Designing a small helical binder for a glycosyl transferase domain protein

Our target is a glycosyl transferase family 28 C-terminal domain-containing protein from Actinomycetota. Its binding site has two main parts: a helix near the end of the chain that offers a stripe of aliphatic side chains, and a neighbouring patch of aromatic and other nonpolar residues with charges around its rim.

Target sequence: MIRRRRRTRLDPDWIETLQHGTTPRGGPVHVVVTLGTDHHPFTRLVEWVDRWAGEHADQPCVIQYGTAPAPVHAEGHAVLDPTGIHDLMGRARLVVGHAGPGTILDARAAGRMPVIVPRLGHLGEVVDDHQVAFGRWMAERGQAICVEDEGALRDHLDAARADPERYATTAPDDRVPPAVSLLGDLIDGVLTR

We begin with this 63-residue, three-helix minibinder: MSKEEIARRIRELKRILREDPDNLEAARELLDLSGEVISRFQGFSDEAFRAYAALYRYVKRRQ

Here is the predicted structure of the unmutated complex.
């Protein structure tokens, strides 16, 4: 109720609109970029991909930019709705994202091996540097390709252009029942050690 | 939330989901807490991540 006390310049409907996301273009895309839901800006990743997009005007790029400045060359959306993100990932040659577990699992569910870039705490992109270790851990297990600099990212953007099927992979079987008890026990073990 | 509070809540969510397996709200909360633990505390295993992924897919499919 009182939580929205400072509404002088902001229309309350703006806040609700931002929460629902927008619908991206139809058709095939070269790359879709997702940043997760963290409120810290991930300007670095947006700019890396947008620079590539500016050099490749014939390659459709879609960037969820969140709280970062909007891209100049790519098609930008501050927030993408969840159904739109899944559909986009299935139509993209390459999925690029931050190093979060949900982003990785979403890309893989859409049949794509994601390229992930860890957010860095010391750059104000996330609370701490935890994504670095997590991203590397996922890459060691073949769940994602983890890159940590612009040159490495550009190599993958170029590779997806040269070989559009390079980042296609088999979607996991989503009929596997959830193992709630097992998950709970394993997590409890981590928390109590 | 403290580690102890998270652990206590996860145990309660296990009980809720055992009694009501279709409780999507409880499943979403379990997923959120587990994701935080897995990504941030770094003490997890391949088995834990596979269990988390299965829950993730289950929750996403039922939205």
């Amino acid at each position: 109720m009182i939580r929205r006390r400072r509404r002088t310049r902001l229309d309350p409907d703006w806040i609700e609109t931002l929460q629902h996301g927008t619908t991206p273009r139809g058709g095939p895309v070269h790359v879709v970029v997702t940043l997760g839901t963290d409120h810290h800006p991930f300007t670095r990743l947006v700019e890396w991909v947008d620079r590539w997009a500016g050099e490749h005007a014939d390659q459709p790029c879609v960037i969820q930019y969140g709280t970062a400045p909007a891209p100049v060359h790519a098609e930008g959306h501050a927030v993408l709705d969840p159904t739109g993100i899944h559909d986009l990932m299935g139509r993209a040659r390459l999925v690029v994202g931050h190093a979060g577990p949900g982003t990785i699992l979403d890309a893989r569910a859409a049949g794509r091996m994601p390229v992930i870039v860890p957010r860095l705490g010391h750059l104000g992109e996330v609370v701490d540097d935890h994504q670095v270790a997590f991203g590397r851990w996922m890459a060691e297990r073949g769940q994602a390709i983890c890159v940590e600099d612009e040159g490495a990212l550009r190599d993958h953007l170029d590779a997806a252009r040269a070989d559009p099927e390079r980042y296609a992979t088999t979607a996991p079987d989503d009929r596997v029942p959830p193992a709630v008890s097992l998950l709970g026990d394993l997590i409890d073990g981590v928390l109590t050690r | 939330m403290s580690k102890e509070e998270i652990a206590r809540r996860i145990r309660e969510l296990k009980r809720i989901l055992r009694e009501d397996p279709d409780n999507l709200e409880a499943a979403r909360e379990l997923l959120d807490l587990s994701g935080e633990v897995i990504s941030r505390f770094q003490g997890f295993s391949d088995e834990a991540f596979r269990a988390y992924a299965a829950l993730y897919r289950y929750v996403k499919r039922r939205q």

Residues numbered above 100 here belong to the target, and the rest to the binder. The target's terminal helix presents V180, L183, L186, I187 and L191, while the patch includes P101, L105, F134 and W137. Each design is made from the best one so far, which we call the parent. All structures and binding effects are model predictions, so experiments might show something different.

1. With A48G, A51G, L55A and R61I, the complex is predicted to be far looser than with the parent, our starting design. The glycines all but lose contact with target L186 and L183, A55 no longer reaches P178, and I61 has no steady partner. Lost packing and glycine's tendency to loosen a helix are both plausible causes. We keep the parent.

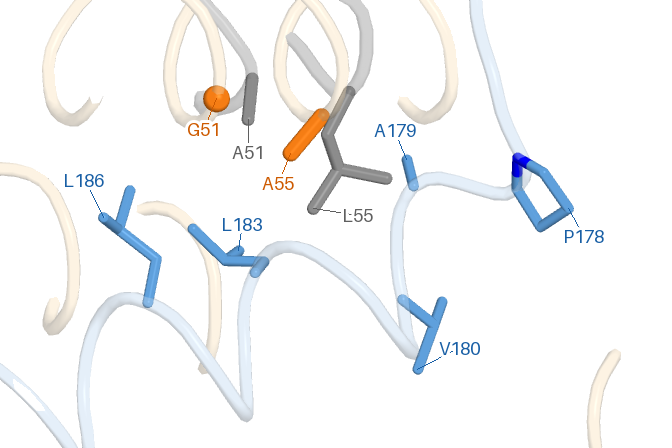
L55A and A51G near target P178, L183 and L186, with old side chains gray, new ones orange and target residues blue. These views use one predicted model apiece and draw its polar contacts as dashes; some don't hold up in repeat predictions, and the text doesn't count them.

2. In silico, the S39V variant's affinity improves over the parent. Serine in helix 2 lies against target P101 and F134; valine keeps both and adds H130 and Q131. A branched, nonpolar side chain probably suits the proline and phenylalanine rings better than a hydroxyl does. We carry V39 forward.

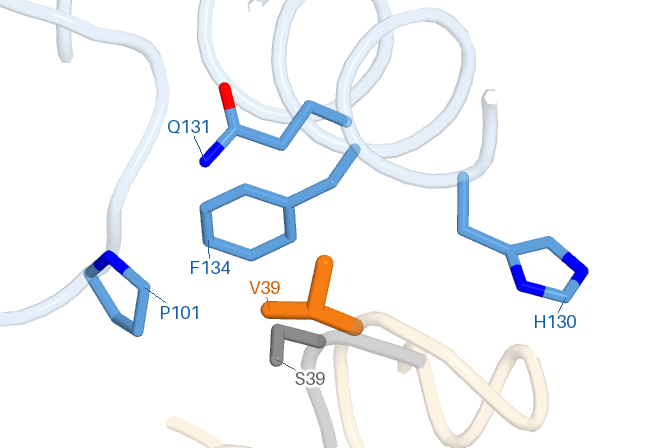
S39V beside target P101, H130, Q131 and F134.

3. For the variant with V39D, D46P, Y58K and K60F, predicted affinity falls sharply. It cannot be placed reliably on the target, so we have only the old contacts to reason from. Charges arrive where V39 met F134 and Y58 met P178, and the side chains that formed salt bridges to R141 and D106 are gone. Any of these could hurt, and none is kept.

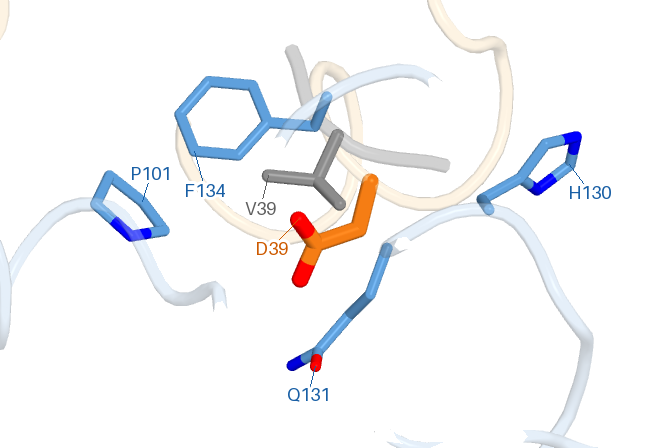
V39D, overlaid on the parent's pose, near target P101, H130 and F134.

4. The modelled interface with I10L, D46N, A51L and K60R is likely worse than the parent's. L51 touches more of the terminal helix and R60 preserves the bridge to target D106. However, L10 loses G184, N46 trades a salt bridge with R141 for a hydrogen bond and packing, and binder R11 loses its bridge to D188. Weaker charge pairing may outweigh the added contact. The parent stays.

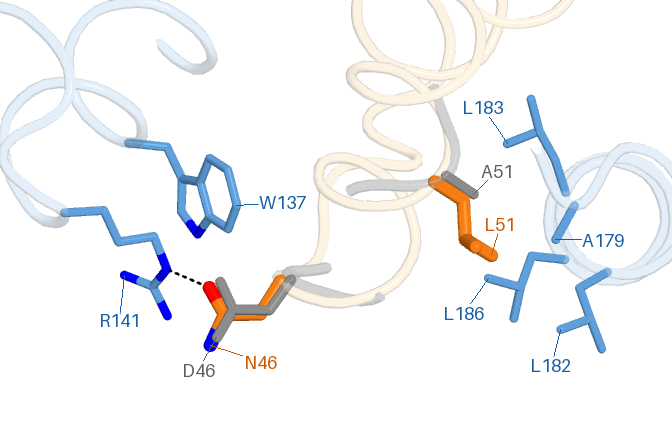
A51L and D46N with target R141, L182, L183 and L186.

5. Next come I10L and F49W, which together are predicted to help binding. In helix 3, tryptophan keeps phenylalanine's contacts with target L105, F134, W137 and M138 and extends to P101. In helix 1, L10 stays on I187 and exchanges G184 for D188. The larger ring plausibly fills the patch better, though this design alone cannot separate the substitutions. Both go forward.

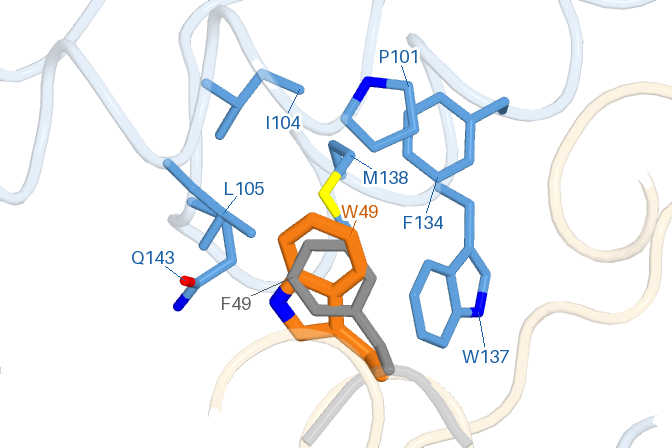
F49W among target P101, L105, F134, W137 and M138.

6. Owing to L17V, V39A, R40Y and L55R, the modelled complex weakens greatly. V17 still meets target V180 and Y40 still meets H130, but A39 gives up H130 and Q131. R55 brings a charge against nonpolar V180 and L183, while nearby binder Y58 loses P178. Reduced packing and a poorly accommodated charge may both contribute, and we discard the set.

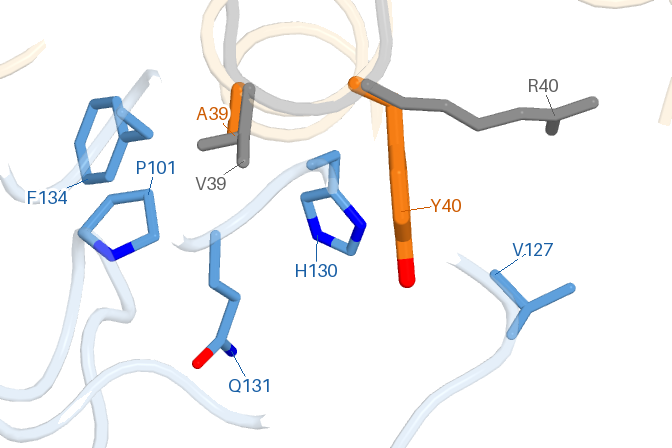
V39A and R40Y near target P101, H130, Q131 and F134.

7. The complex bearing K3R is predicted to be about as tight as the parent's. Like lysine, arginine at the start of helix 1 rests on target L191, and it adds hydrogen bonds to the backbone of V190 and L191. Perhaps water competes too well at this edge for those bonds to count. The parent is unchanged.

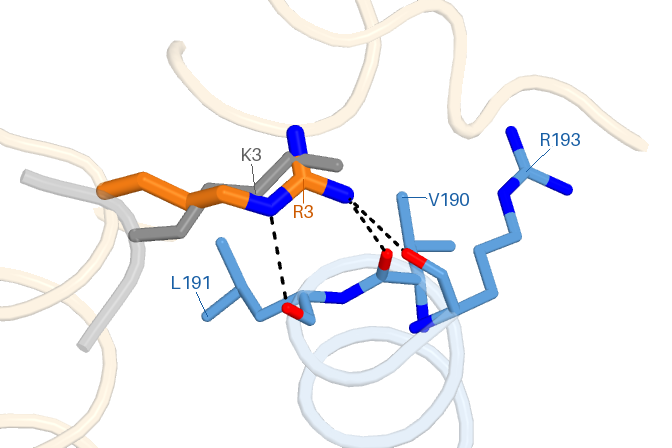
K3R beside target V190, L191 and R193.

8. With K3R, I6M, F41L and A54S, computed affinity improves over the parent. R3 again bonds to the target backbone, M6 keeps isoleucine's contact with L191, and position 41 remains marginal. In helix 3, where alanine only grazed the target, S54 makes a hydrogen bond to the backbone of P177. That bond is an attractive explanation, but it is not tested separately. All four substitutions enter the parent.

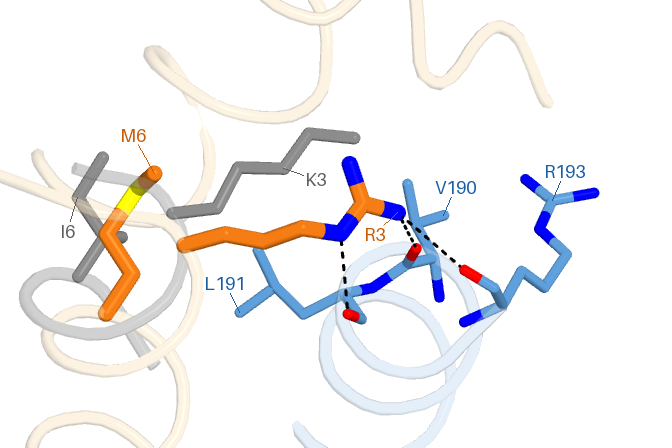
K3R and I6M near target V190, L191 and R193.

9. For the reversal R3K, predicted affinity stays level. Lysine retains contact with target L191 and drops the backbone hydrogen bonds. This agrees with design 7 and suggests that the gain in design 8 comes from among its other substitutions. R3 remains in the parent.

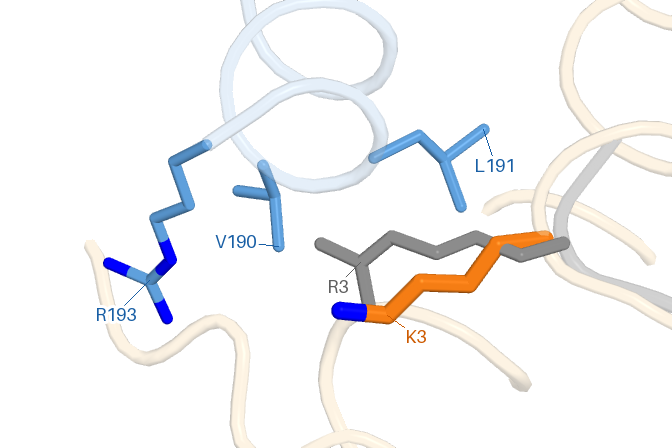
R3K beside target V190, L191 and R193.

10. The computed interface for F44L is likely far worse than the parent's. From the loop between helices 2 and 3, phenylalanine touches target A133, F134 and W137. Leucine still reaches the two aromatic residues but loses A133. Since this is the only substitution, we can infer that a broad, flat ring matters here, beyond simply being nonpolar. We keep F44.

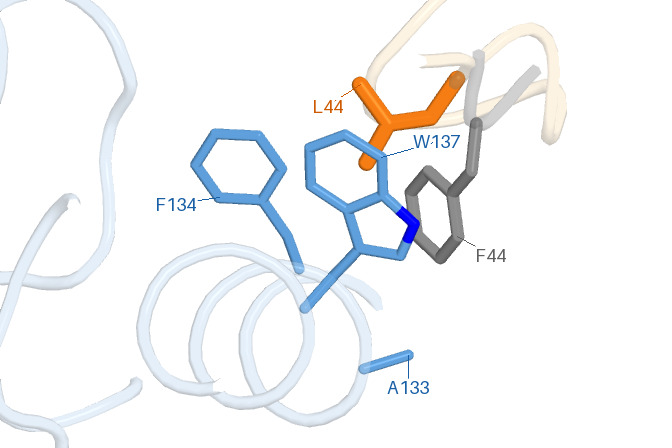
F44L against target A133, F134 and W137.

11. A quick look at A27L with A48V: the pair seems neutral for predicted binding. L27 in helix 2 reaches target V180, where alanine had no lasting contact, and V48 stays on L186. Meanwhile, binder I38 shifts from I187 to F134. The added contact brings no evident benefit, and neither substitution is adopted.

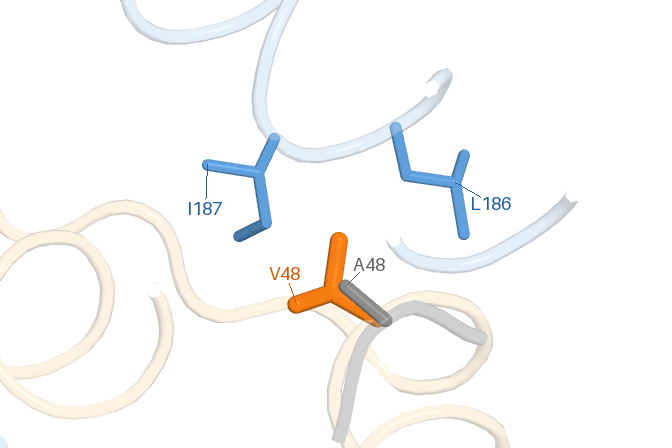
A48V near target L186 and I187.

12. With A7L and Y58H, the modelled complex holds about as well as before. Alanine in helix 1 only brushed target L191, whereas leucine lies against D188, L191 and T192. Histidine takes over tyrosine's contact with P178. Extra packing at the end of the target helix may be worth little, or the two effects may cancel. We stay with the parent.

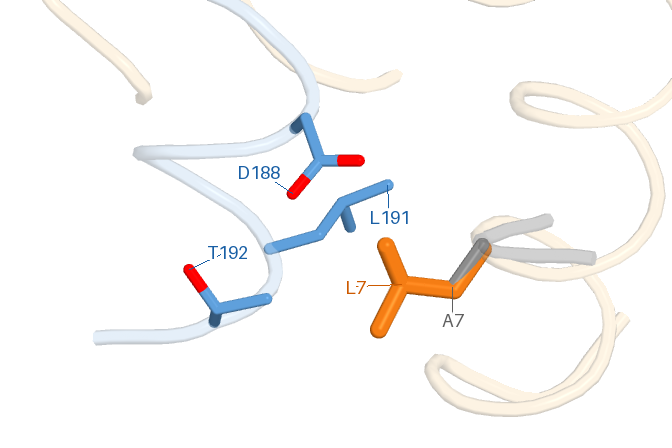
A7L beside target D188, L191 and T192.

13. The complex bearing A51L and Y56N is expected to be far looser than the parent's. No dependable binding arrangement emerges. In the parent, A51 sits against target L183, while Y56 covers G102 and L105 and hydrogen-bonds to D106. Asparagine is probably too short to do both jobs, but A51L also appears in the weaker design 4 and may share the blame. Both are dropped.

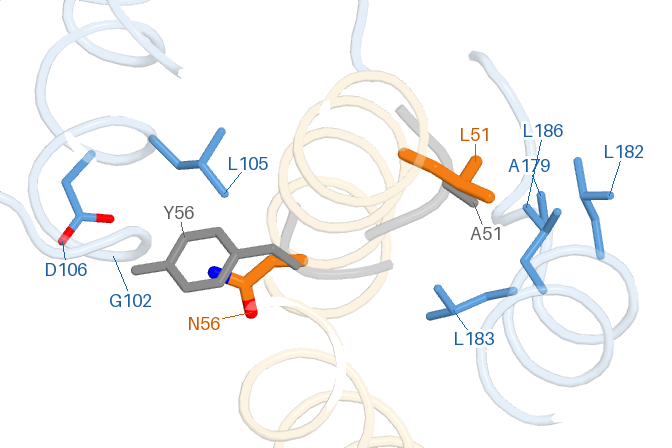
A51L and Y56N, overlaid on the parent's pose, near target G102, L105, D106 and L183.

14. In silico, the A53V variant's affinity declines steeply. Both alanine and valine touch target L105, but binder Y56, a turn further along helix 3, loses its packing against D106. That small change hardly explains so large a drop. Valine may crowd a close fit, or its branching may strain the helix. A53 stays.

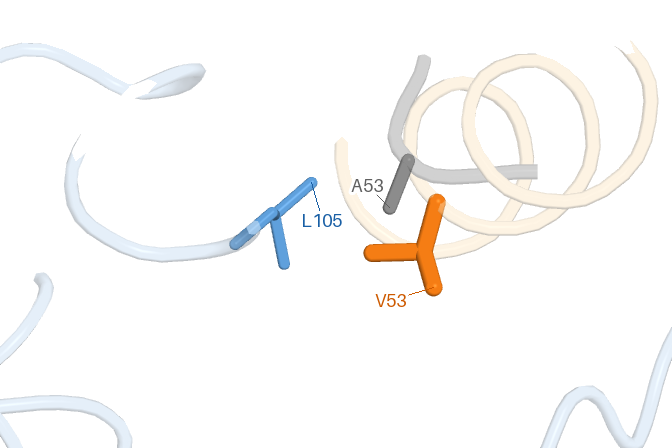
A53V against target L105.

15. For the variant with I38M and A48V, predicted affinity is level with the parent's. Position 38 in helix 2 exchanges target W137 and I187 for P101 and F134, while position 48 again keeps L186. One set of nonpolar contacts seems to stand in for another, and we leave the parent as it is.

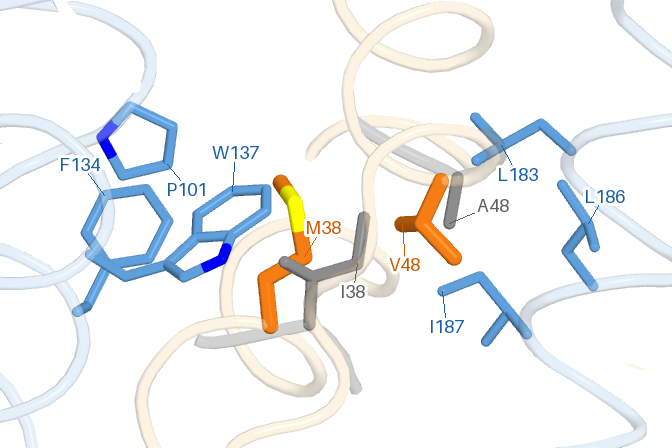
I38M and A48V among target P101, F134, W137, L186 and I187.

16. The modelled interface for the reversal L10I is likely about equal to the parent's. Isoleucine keeps target I187 and touches G184 in place of D188. Either isomer seems to serve, which points to F49W as the probable source of the gain in design 5. We retain L10.

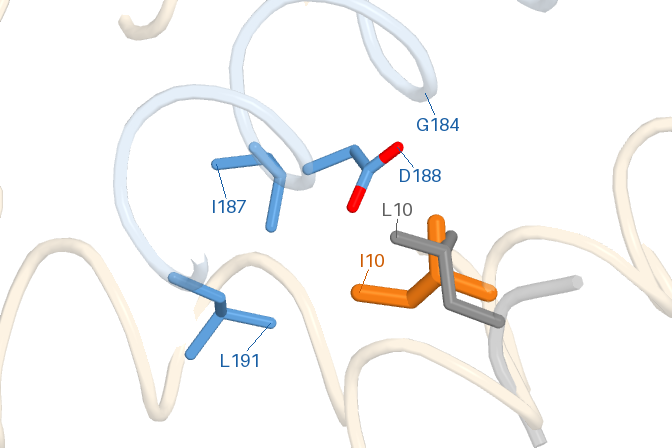
L10I near target G184, I187 and D188.

17. Now take V37D with Y52E, which are predicted to hurt binding badly. V37 in helix 2 was nestled against target I187, V190 and L191, and Y52 in helix 3 against P101 and L105. The acidic replacements scarcely reach the target, the binder shifts, and R3 loses its hold. These nonpolar surfaces probably cannot repay the cost of stripping water from a charge. Neither substitution is kept.

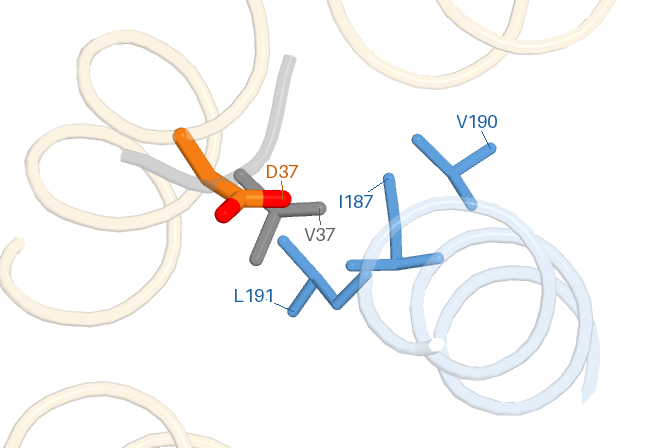
V37D near target I187, V190 and L191.

The best design overall is therefore design 8, which carries K3R, I6M, I10L, S39V, F41L, F49W and A54S. Its interface is modelled with confidence, and it is predicted to bind far better than the starting design.

Final sequence: MSREEMARRLRELKRILREDPDNLEAARELLDLSGEVIVRLQGFSDEAWRAYASLYRYVKRRQ

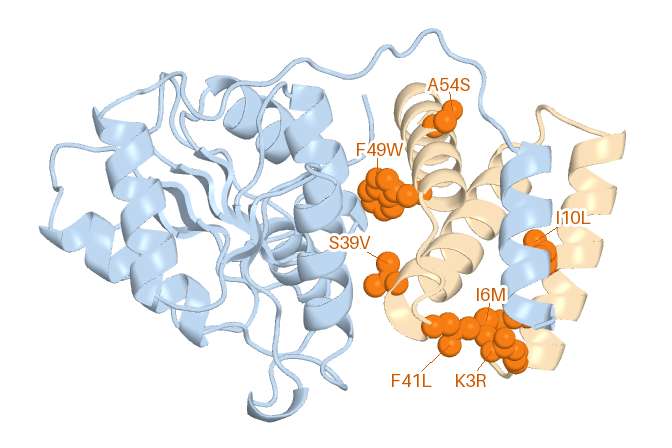
The final complex, with the target pale blue, the binder pale orange and side chains that differ from the start as orange spheres.

So what does this target want? On the patch around target P101, L105, F134 and W137, the predictions favor nonpolar side chains of the appropriate shape. The clearest evidence is for valine at binder position 39, phenylalanine at 44 and a small alanine at 53, with good support for tryptophan at 49. Tyrosines at 52 and 56 also look worth keeping, although they are only changed alongside other residues.

Along the target's terminal helix, the favored design places V37, A51 and L55 against the aliphatic stripe, while binder positions 10, 38 and 48 tolerate modest nonpolar swaps. Around the rim, it pairs binder R40, D46 and K60 with target D128, R141 and D106, and offers the S54 hydroxyl to the backbone of P177, though the separate worth of these bonds is unknown.

The predictions disfavor designs that put charges on the nonpolar surfaces, strip helix 3 down with glycines, replace the ring at 44 with leucine or enlarge 53 to valine. They give little reward for extra contacts near the tip of the target's terminal helix, and more for a close fit on the aromatic patch.